How does a binder hold a surface that is partly greasy and partly polar? This site on the thiamine biosynthesis protein ThiS from Vibrio sets valines, a phenylalanine and an isoleucine beside an arginine and exposed backbone. A nanobody must cover the first group while finding partners for polar groups that it takes out of water.

The target sequence is: MTLSEQQTTQMTTADLDVITIVINDQSHQVVSESNLQQIISQFALPEMGCVFAINNNVVPRSEWASTVLSQGDSISLFQAIAGG

The starting nanobody is: EVQLVESGGGLVQPGGSLRLSCAASGFTFIILLMAWYRQAPGKGRELVAGIDIYDEIEYADSVKGRFTISRDNAKNTLYLQMNSLRPEDTAVYYCAAIAAGSYNYPSPGAYWGQGTLVTVSS

Here is the predicted structure of the unmutated complex.
Amino acid sequence: MTLSEQQTTQMTTADLDVITIVINDQSHQVVSESNLQQIISQFALPEMGCVFAINNNVVPRSEWASTVLSQGDSISLFQAIAGG
Amino acid sequence: EVQLVESGGGLVQPGGSLRLSCAASGFTFIILLMAWYRQAPGKGRELVAGIDIYDEIEYADSVKGRFTISRDNAKNTLYLQMNSLRPEDTAVYYCAAIAAGSYNYPSPGAYWGQGTLVTVSS
């Protein structure tokens, strides 16, 4: 039986293994240990013609799947194509 | 004041080859990505190939194995080698860049060339 339910009963502390990140100035909760490729997929972000940066540091495409997000990380997306 | 000028377009038969060039000038900024896009008549503009600041390359599925993007940093020139050309590759090809407006990244901008026409026809 699980005995790891030592929760504070006041606040919602039942969010297991989540962190808060910012994507283009909007806060989101994601599973802890999420990598950038998972975030791109989860939020259906464009991948082609795009540059992603975490905390103003560009993350190379080859490193998206190995770049793990931390609490409070800010993700910026830049595109060459004007939106539609 | 980033300027991009494409060249190398023309008429070519199916199965032929062309090499496009994009001369970049006026760069006082950090270039985050350079890319080739194309727009066929009556269609939207689509990415063909891109190369980022770390030389990581991407290709549209329709051109993989036939097109090669490269860059000569000494000449600030982007290239697209197009082999095994097909009629469906007919389009205006555009060079594009994403560059930071200052040496930090708060306001990167998108810059476009004028386009160069590639026609693949018998």

Residues are numbered sequentially along each chain, not by an antibody scheme. Every structure here, and every gain or loss, is computed rather than measured.

What happens when binder Leu33, which rests on target Gly49, goes to Tyr, and Pro108, against target Phe78, goes to Ala? Predicted affinity increases greatly, and this mutant becomes the baseline. Tyr33 reaches target Val51 as well as Gly49, while Ala108 keeps the Phe78 contact. Elsewhere, binder Arg45 meets target Ile81, and binder Ile53 and Tyr54 gain contacts with target Val58. The larger ring may fill space better, though neither substitution is tested alone.

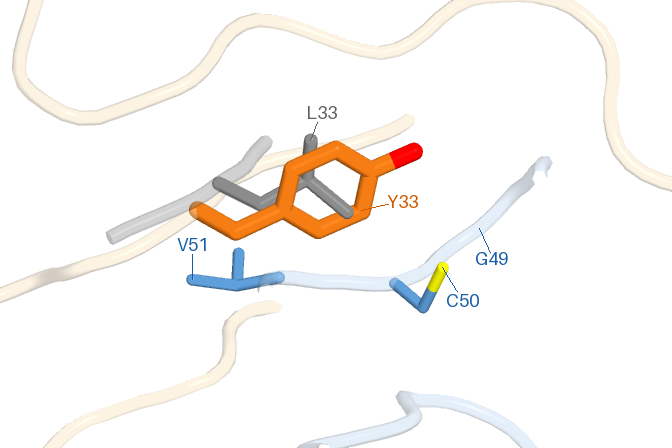
Leu33 to Tyr, with the old side chain gray, the new one orange, and target Gly49, Cys50 and Val51 blue. These views use one predicted model apiece and draw its polar contacts as dashes; the discussion ignores those that don't recur across predictions.

Binder Ile53 lies against target Val58, and binder Glu56 hydrogen bonds to target Arg61 and Ser62. How do Ile53 to Tyr and Glu56 to Asn fare? The mutant comes out far behind in the prediction. It has no reliable modelled placement, so contacts cannot explain the loss.

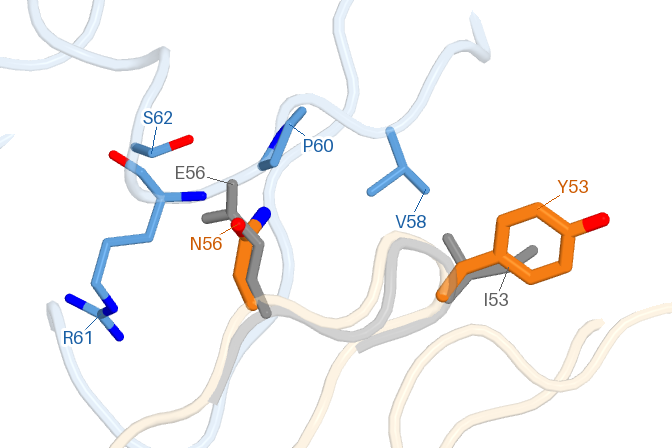
Glu56 to Asn and Ile53 to Tyr, laid onto the baseline pose near target Val58, Pro60, Arg61 and Ser62.

What about Glu58 to Val, Ala96 to Val, Tyr105 to His and Ala108 to Gln? Binder Glu58 forms a salt bridge with target Arg61, Ala96 grazes target Ala80, and the other two touch target Phe78. Predicted affinity decreases sharply, and no convincing complex emerges. Losing the charge pair is one plausible cause among several.

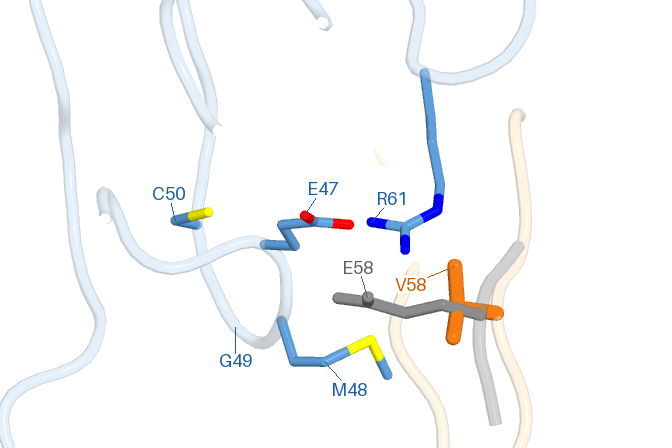
Glu58 to Val beside target Met48, Gly49 and Arg61.

Binder Tyr54 covers target Val58 and Pro60, while Ala108 touches target Phe78. What follows from Tyr54 to Leu with Ala108 to Tyr? This pair comes out behind in the prediction. Leu54 keeps only Pro60, and binder Ile53 also loses Val58. Tyr108 adds packing on that valine and a hydrogen bond to the backbone of target Asn56, so new contacts alone do not guarantee a gain.

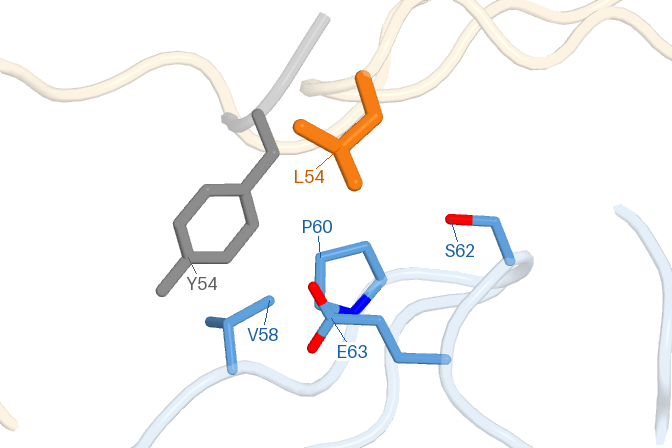
Tyr54 to Leu near target Val58 and Pro60.

Suppose the binder takes Tyr33 to Phe, Tyr54 to Gln, Tyr105 to Glu and Ala110 to Val, at positions touching target Val51, Val58, Phe78 and Ala80, respectively. Which way does it move? Predicted affinity decreases greatly. Phe33 and Val110 keep their partners, and Gln54 trades Val58 for hydrogen bonds to target Ser62 and Glu63. Glu105 loses Phe78, perhaps because a charge suits that greasy surface poorly.

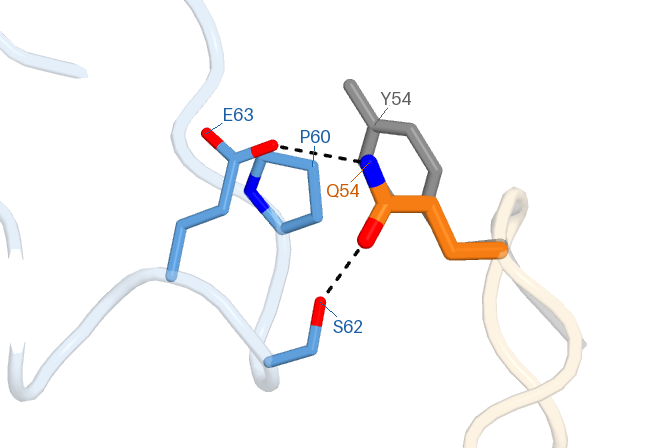
Tyr54 to Gln near target Pro60, Ser62 and Glu63, with the old binder laid onto the new pose.

What does Glu56 to Asn do alone, given that this binder glutamate touches target Pro60 and hydrogen bonds to Ser62 and the Arg61 backbone? The prediction puts the mutant far behind. The asparagine keeps only a bond to Ser62, and binder Arg45, Ile53 and Tyr54 each lose a contact. Glutamate's reach, or its negative charge near Arg61, probably matters.

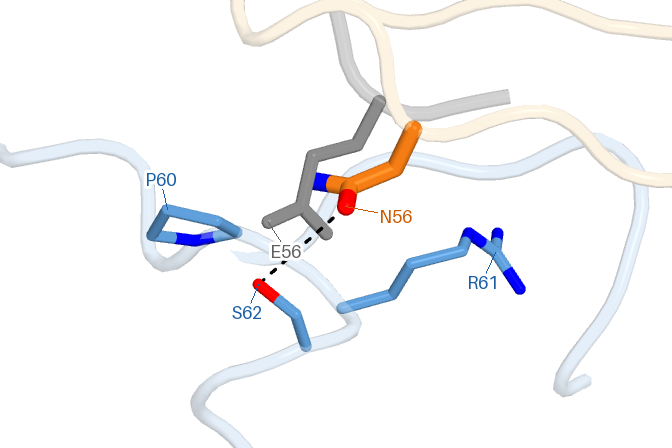
Glu56 to Asn beside target Pro60, Arg61 and Ser62.

Binder Glu58 pairs with target Arg61, and Ile98 lies across target Phe78, Gln79 and Ala80. How does the design respond to Glu58 to Tyr with Ile98 to Asn? There is a large decrease in predicted affinity, and the binder's position becomes uncertain. Removing a salt bridge and making a hydrophobic contact polar could each contribute.

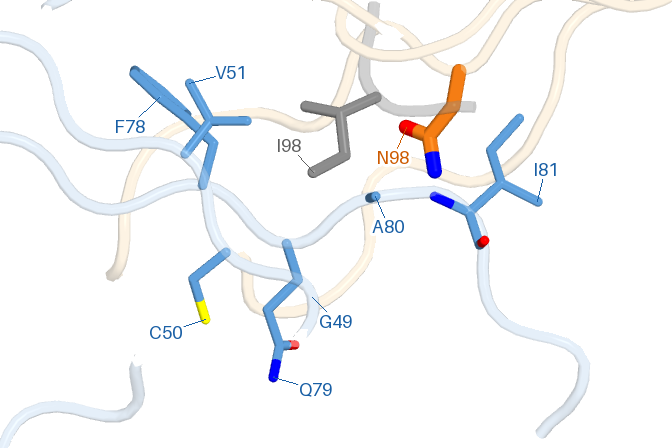
Ile98 to Asn near target Val51, Phe78, Gln79 and Ala80.

Where do Leu32 to Ala, Tyr54 to Asn, Glu58 to Ser and Tyr105 to Trp lead? In the baseline, Leu32 and Tyr105 touch target Phe78, Tyr54 covers target Pro60, and Glu58 holds target Arg61. The mutant lands far behind in the prediction, with no dependable pose. The missing salt bridge is again a suspect, but is not isolated.

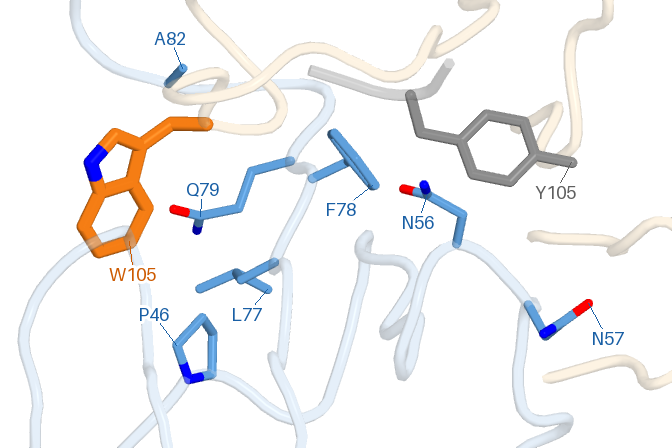
Tyr105 to Trp, laid onto the baseline pose near target Asn56 and Phe78.

Binder Tyr33 sits on target Gly49 and Val51. What is the effect of Tyr33 to Phe, which removes just a hydroxyl? Predicted affinity decreases. Phe33 touches the same residues, and binder Leu47 gains contact with Gly49. The hydroxyl seems useful, although the contacts do not show why.

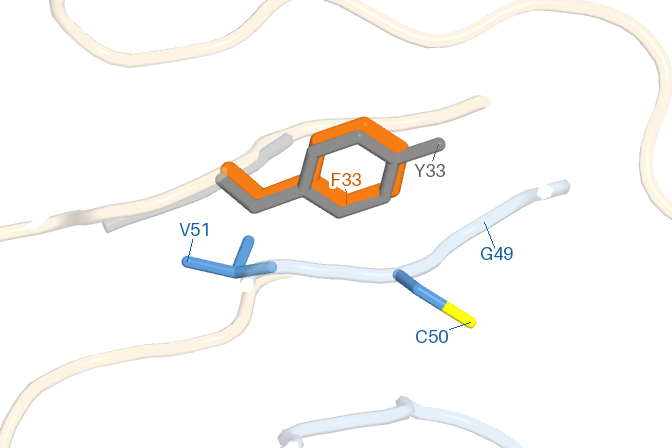
Tyr33 to Phe beside target Gly49, Cys50 and Val51.

And what of Pro106 to Ala, where the binder's proline only brushes target Asn56? This mutant comes out ahead in the prediction and becomes the baseline. Ala106 itself makes only glancing contacts, but the backbones of binder Tyr103 and Tyr105 now hydrogen bond to Asn56. Removing proline's rigid ring probably lets the loop settle against the target.

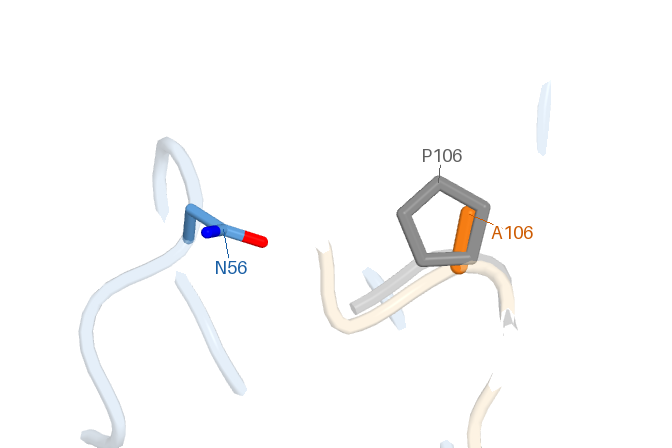
Pro106 to Ala near target Asn56.

How does Glu56 to Asn behave in this baseline, where the binder's glutamate still meets target Pro60, Arg61 and Ser62? Once again, predicted affinity decreases steeply. The asparagine retains just a bond to Ser62, and binder Tyr54 loses its bond to the backbone of target Val58. This strengthens the case for a longer, acidic side chain.

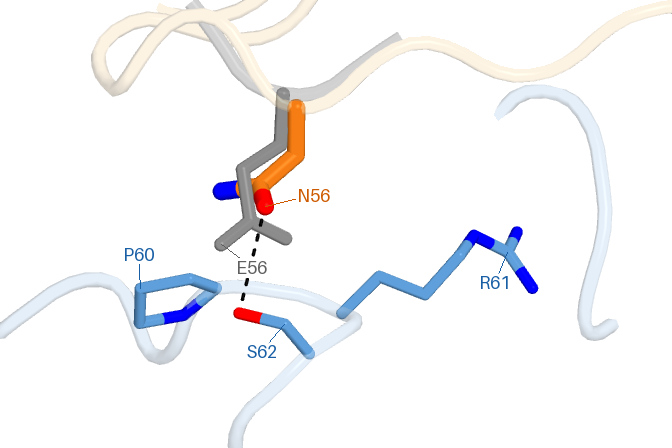
Glu56 to Asn with target Pro60, Arg61 and Ser62.

What comes of Leu32 to Arg, Tyr33 to Ile, Tyr54 to Pro and Tyr59 to Thr? Binder Tyr33 and Tyr54 rest on target Val51 and Val58, respectively, Leu32 skims both, and Tyr59 grazes target Met48. The combination falls far behind in the prediction and cannot be placed with confidence. A charge beside the valines or the loss of the ring at 33 might be responsible.

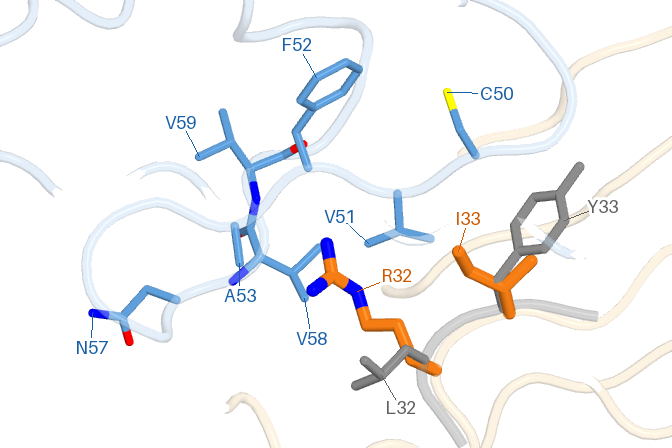
Tyr33 to Ile and Leu32 to Arg, laid onto the baseline pose near target Val51, Ala53 and Val58.

Binder Asp52, Ile53 and Glu56 line the target stretch from Val58 to Ser62, Asp52 only loosely, while Ile98 covers target Phe78 to Ala80. What if the substitutions are Asp52 to Met, Ile53 to Phe, Glu56 to Gln and Ile98 to Leu? Predicted affinity decreases greatly. Without a trustworthy structure, the loss of two acids near target Arg61 is only a possible explanation.

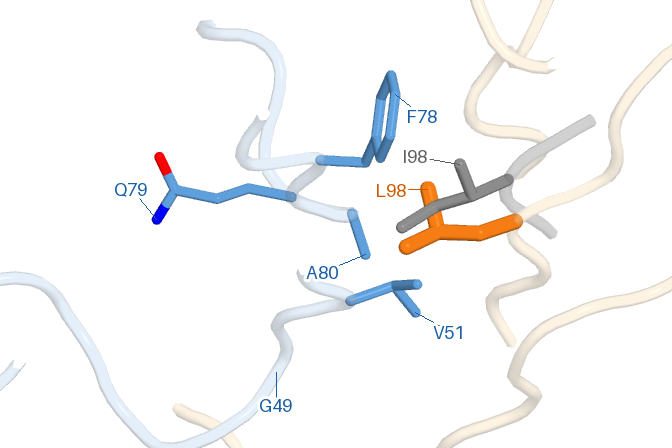
Ile98 to Leu near target Phe78, Gln79 and Ala80.

How do Ile30 to Arg, Tyr54 to Gly, Tyr103 to Asp and Tyr105 to Val perform together? Binder Ile30 has no steady partner, Tyr54 covers target Val58 and Pro60, and the other tyrosines bond through their backbones to target Asn56, with Tyr105 also touching Val58 and Phe78. Predicted affinity increases, giving a new baseline. Asp103 and Val105 preserve those contacts, while Arg30 and Gly54 hardly reach the target. Binder Leu32 now presses on target Val51 and Val58, and Asp52 bonds to the backbone of target Arg61 as binder Glu56 lets go of it. Shedding bulky rings may let the loops reseat, though no single substitution can be credited.

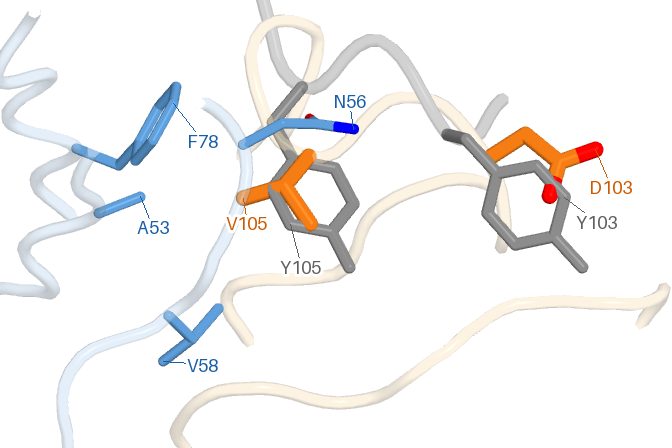
Tyr105 to Val and Tyr103 to Asp near target Asn56, Val58 and Phe78.

Binder Asp52 now bonds to target Arg61, Ile53 touches target Pro60, and Asp103 bonds to target Asn56, which binder Asn104 grazes. What results from Asp52 to Arg, Ile53 to Thr, Asp103 to Arg and Asn104 to Phe? The mutant comes out far behind in the prediction. Arg52 bonds to the backbones of target Glu47 and Cys50 but brings its positive charge close to Arg61, while Thr53 and Arg103 have no steady contacts. Repulsion and lost contacts probably outweigh the new bonds.

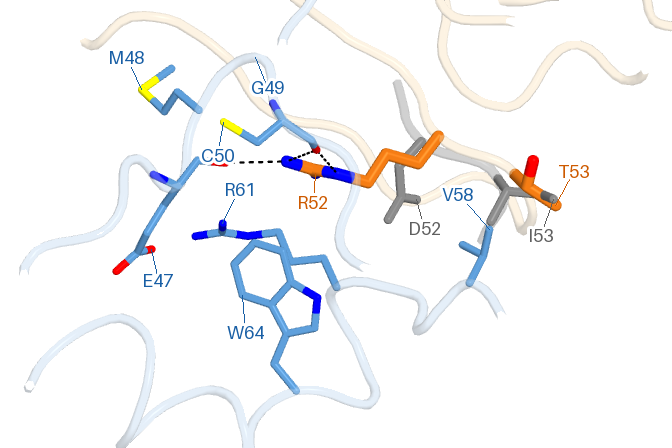
Asp52 to Arg and Ile53 to Thr near target Glu47, Cys50, Val58 and Arg61.

What happens with Val105 to Tyr and Ala108 to Pro, which restore two starting residues? Both binder positions touch target Phe78, and Val105 also meets target Asn56 and Val58. Predicted affinity decreases sharply. Pro108 keeps Phe78, but Tyr105 loses both that contact and the backbone bond to Asn56. Tyrosine makes both in an earlier baseline, so the trouble may lie in how it combines with proline and the surrounding loop.

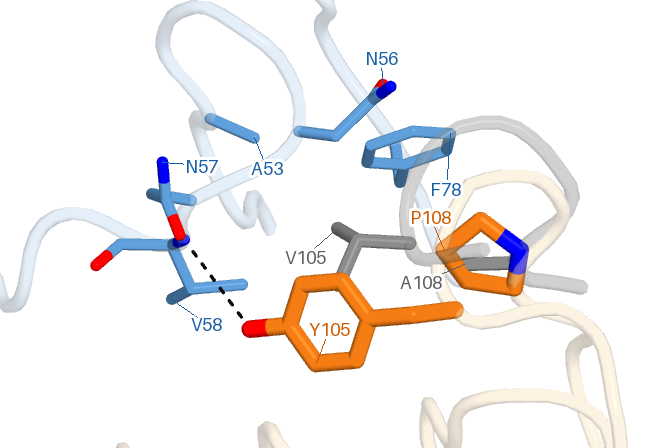
Val105 to Tyr and Ala108 to Pro near target Asn56, Val58 and Phe78.

The best design is therefore the standing baseline, far ahead of the start in the prediction and with a confidently modelled interface. It carries Ile30 to Arg, Leu33 to Tyr, Tyr54 to Gly, Tyr103 to Asp, Tyr105 to Val, Pro106 to Ala and Pro108 to Ala.

Its sequence is: EVQLVESGGGLVQPGGSLRLSCAASGFTFRILYMAWYRQAPGKGRELVAGIDIGDEIEYADSVKGRFTISRDNAKNTLYLQMNSLRPEDTAVYYCAAIAAGSDNVASAGAYWGQGTLVTVSS

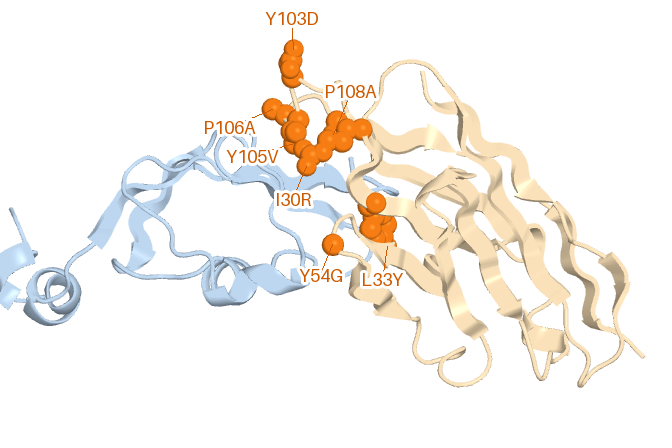
The final complex, with the target pale blue, the binder pale orange and side chains that differ from the start as orange spheres.

Against this target, the predictions favor hydrophobic cover with acids at its edge. Binder Leu32, Tyr33, Ile98, Val105 and Ala108 cover the patch formed by target Val51, Val58 and Phe78, with tyrosine preferred to phenylalanine at 33, while framework Tyr37 and Trp112 cover target Ala80 and Ile81. Binder Asp52, Glu56 and Glu58 surround target Arg61, with the clearest evidence for Glu56. Binder positions 103, 105 and 106 offer backbone hydrogen bonds to target Asn56, apparently helped by alanine at 106. The predictions argue against asparagine at binder position 56 and proline at 106 and, less directly, against proline at 108, positive charge beside target Arg61, or polar side chains on the hydrophobic patch.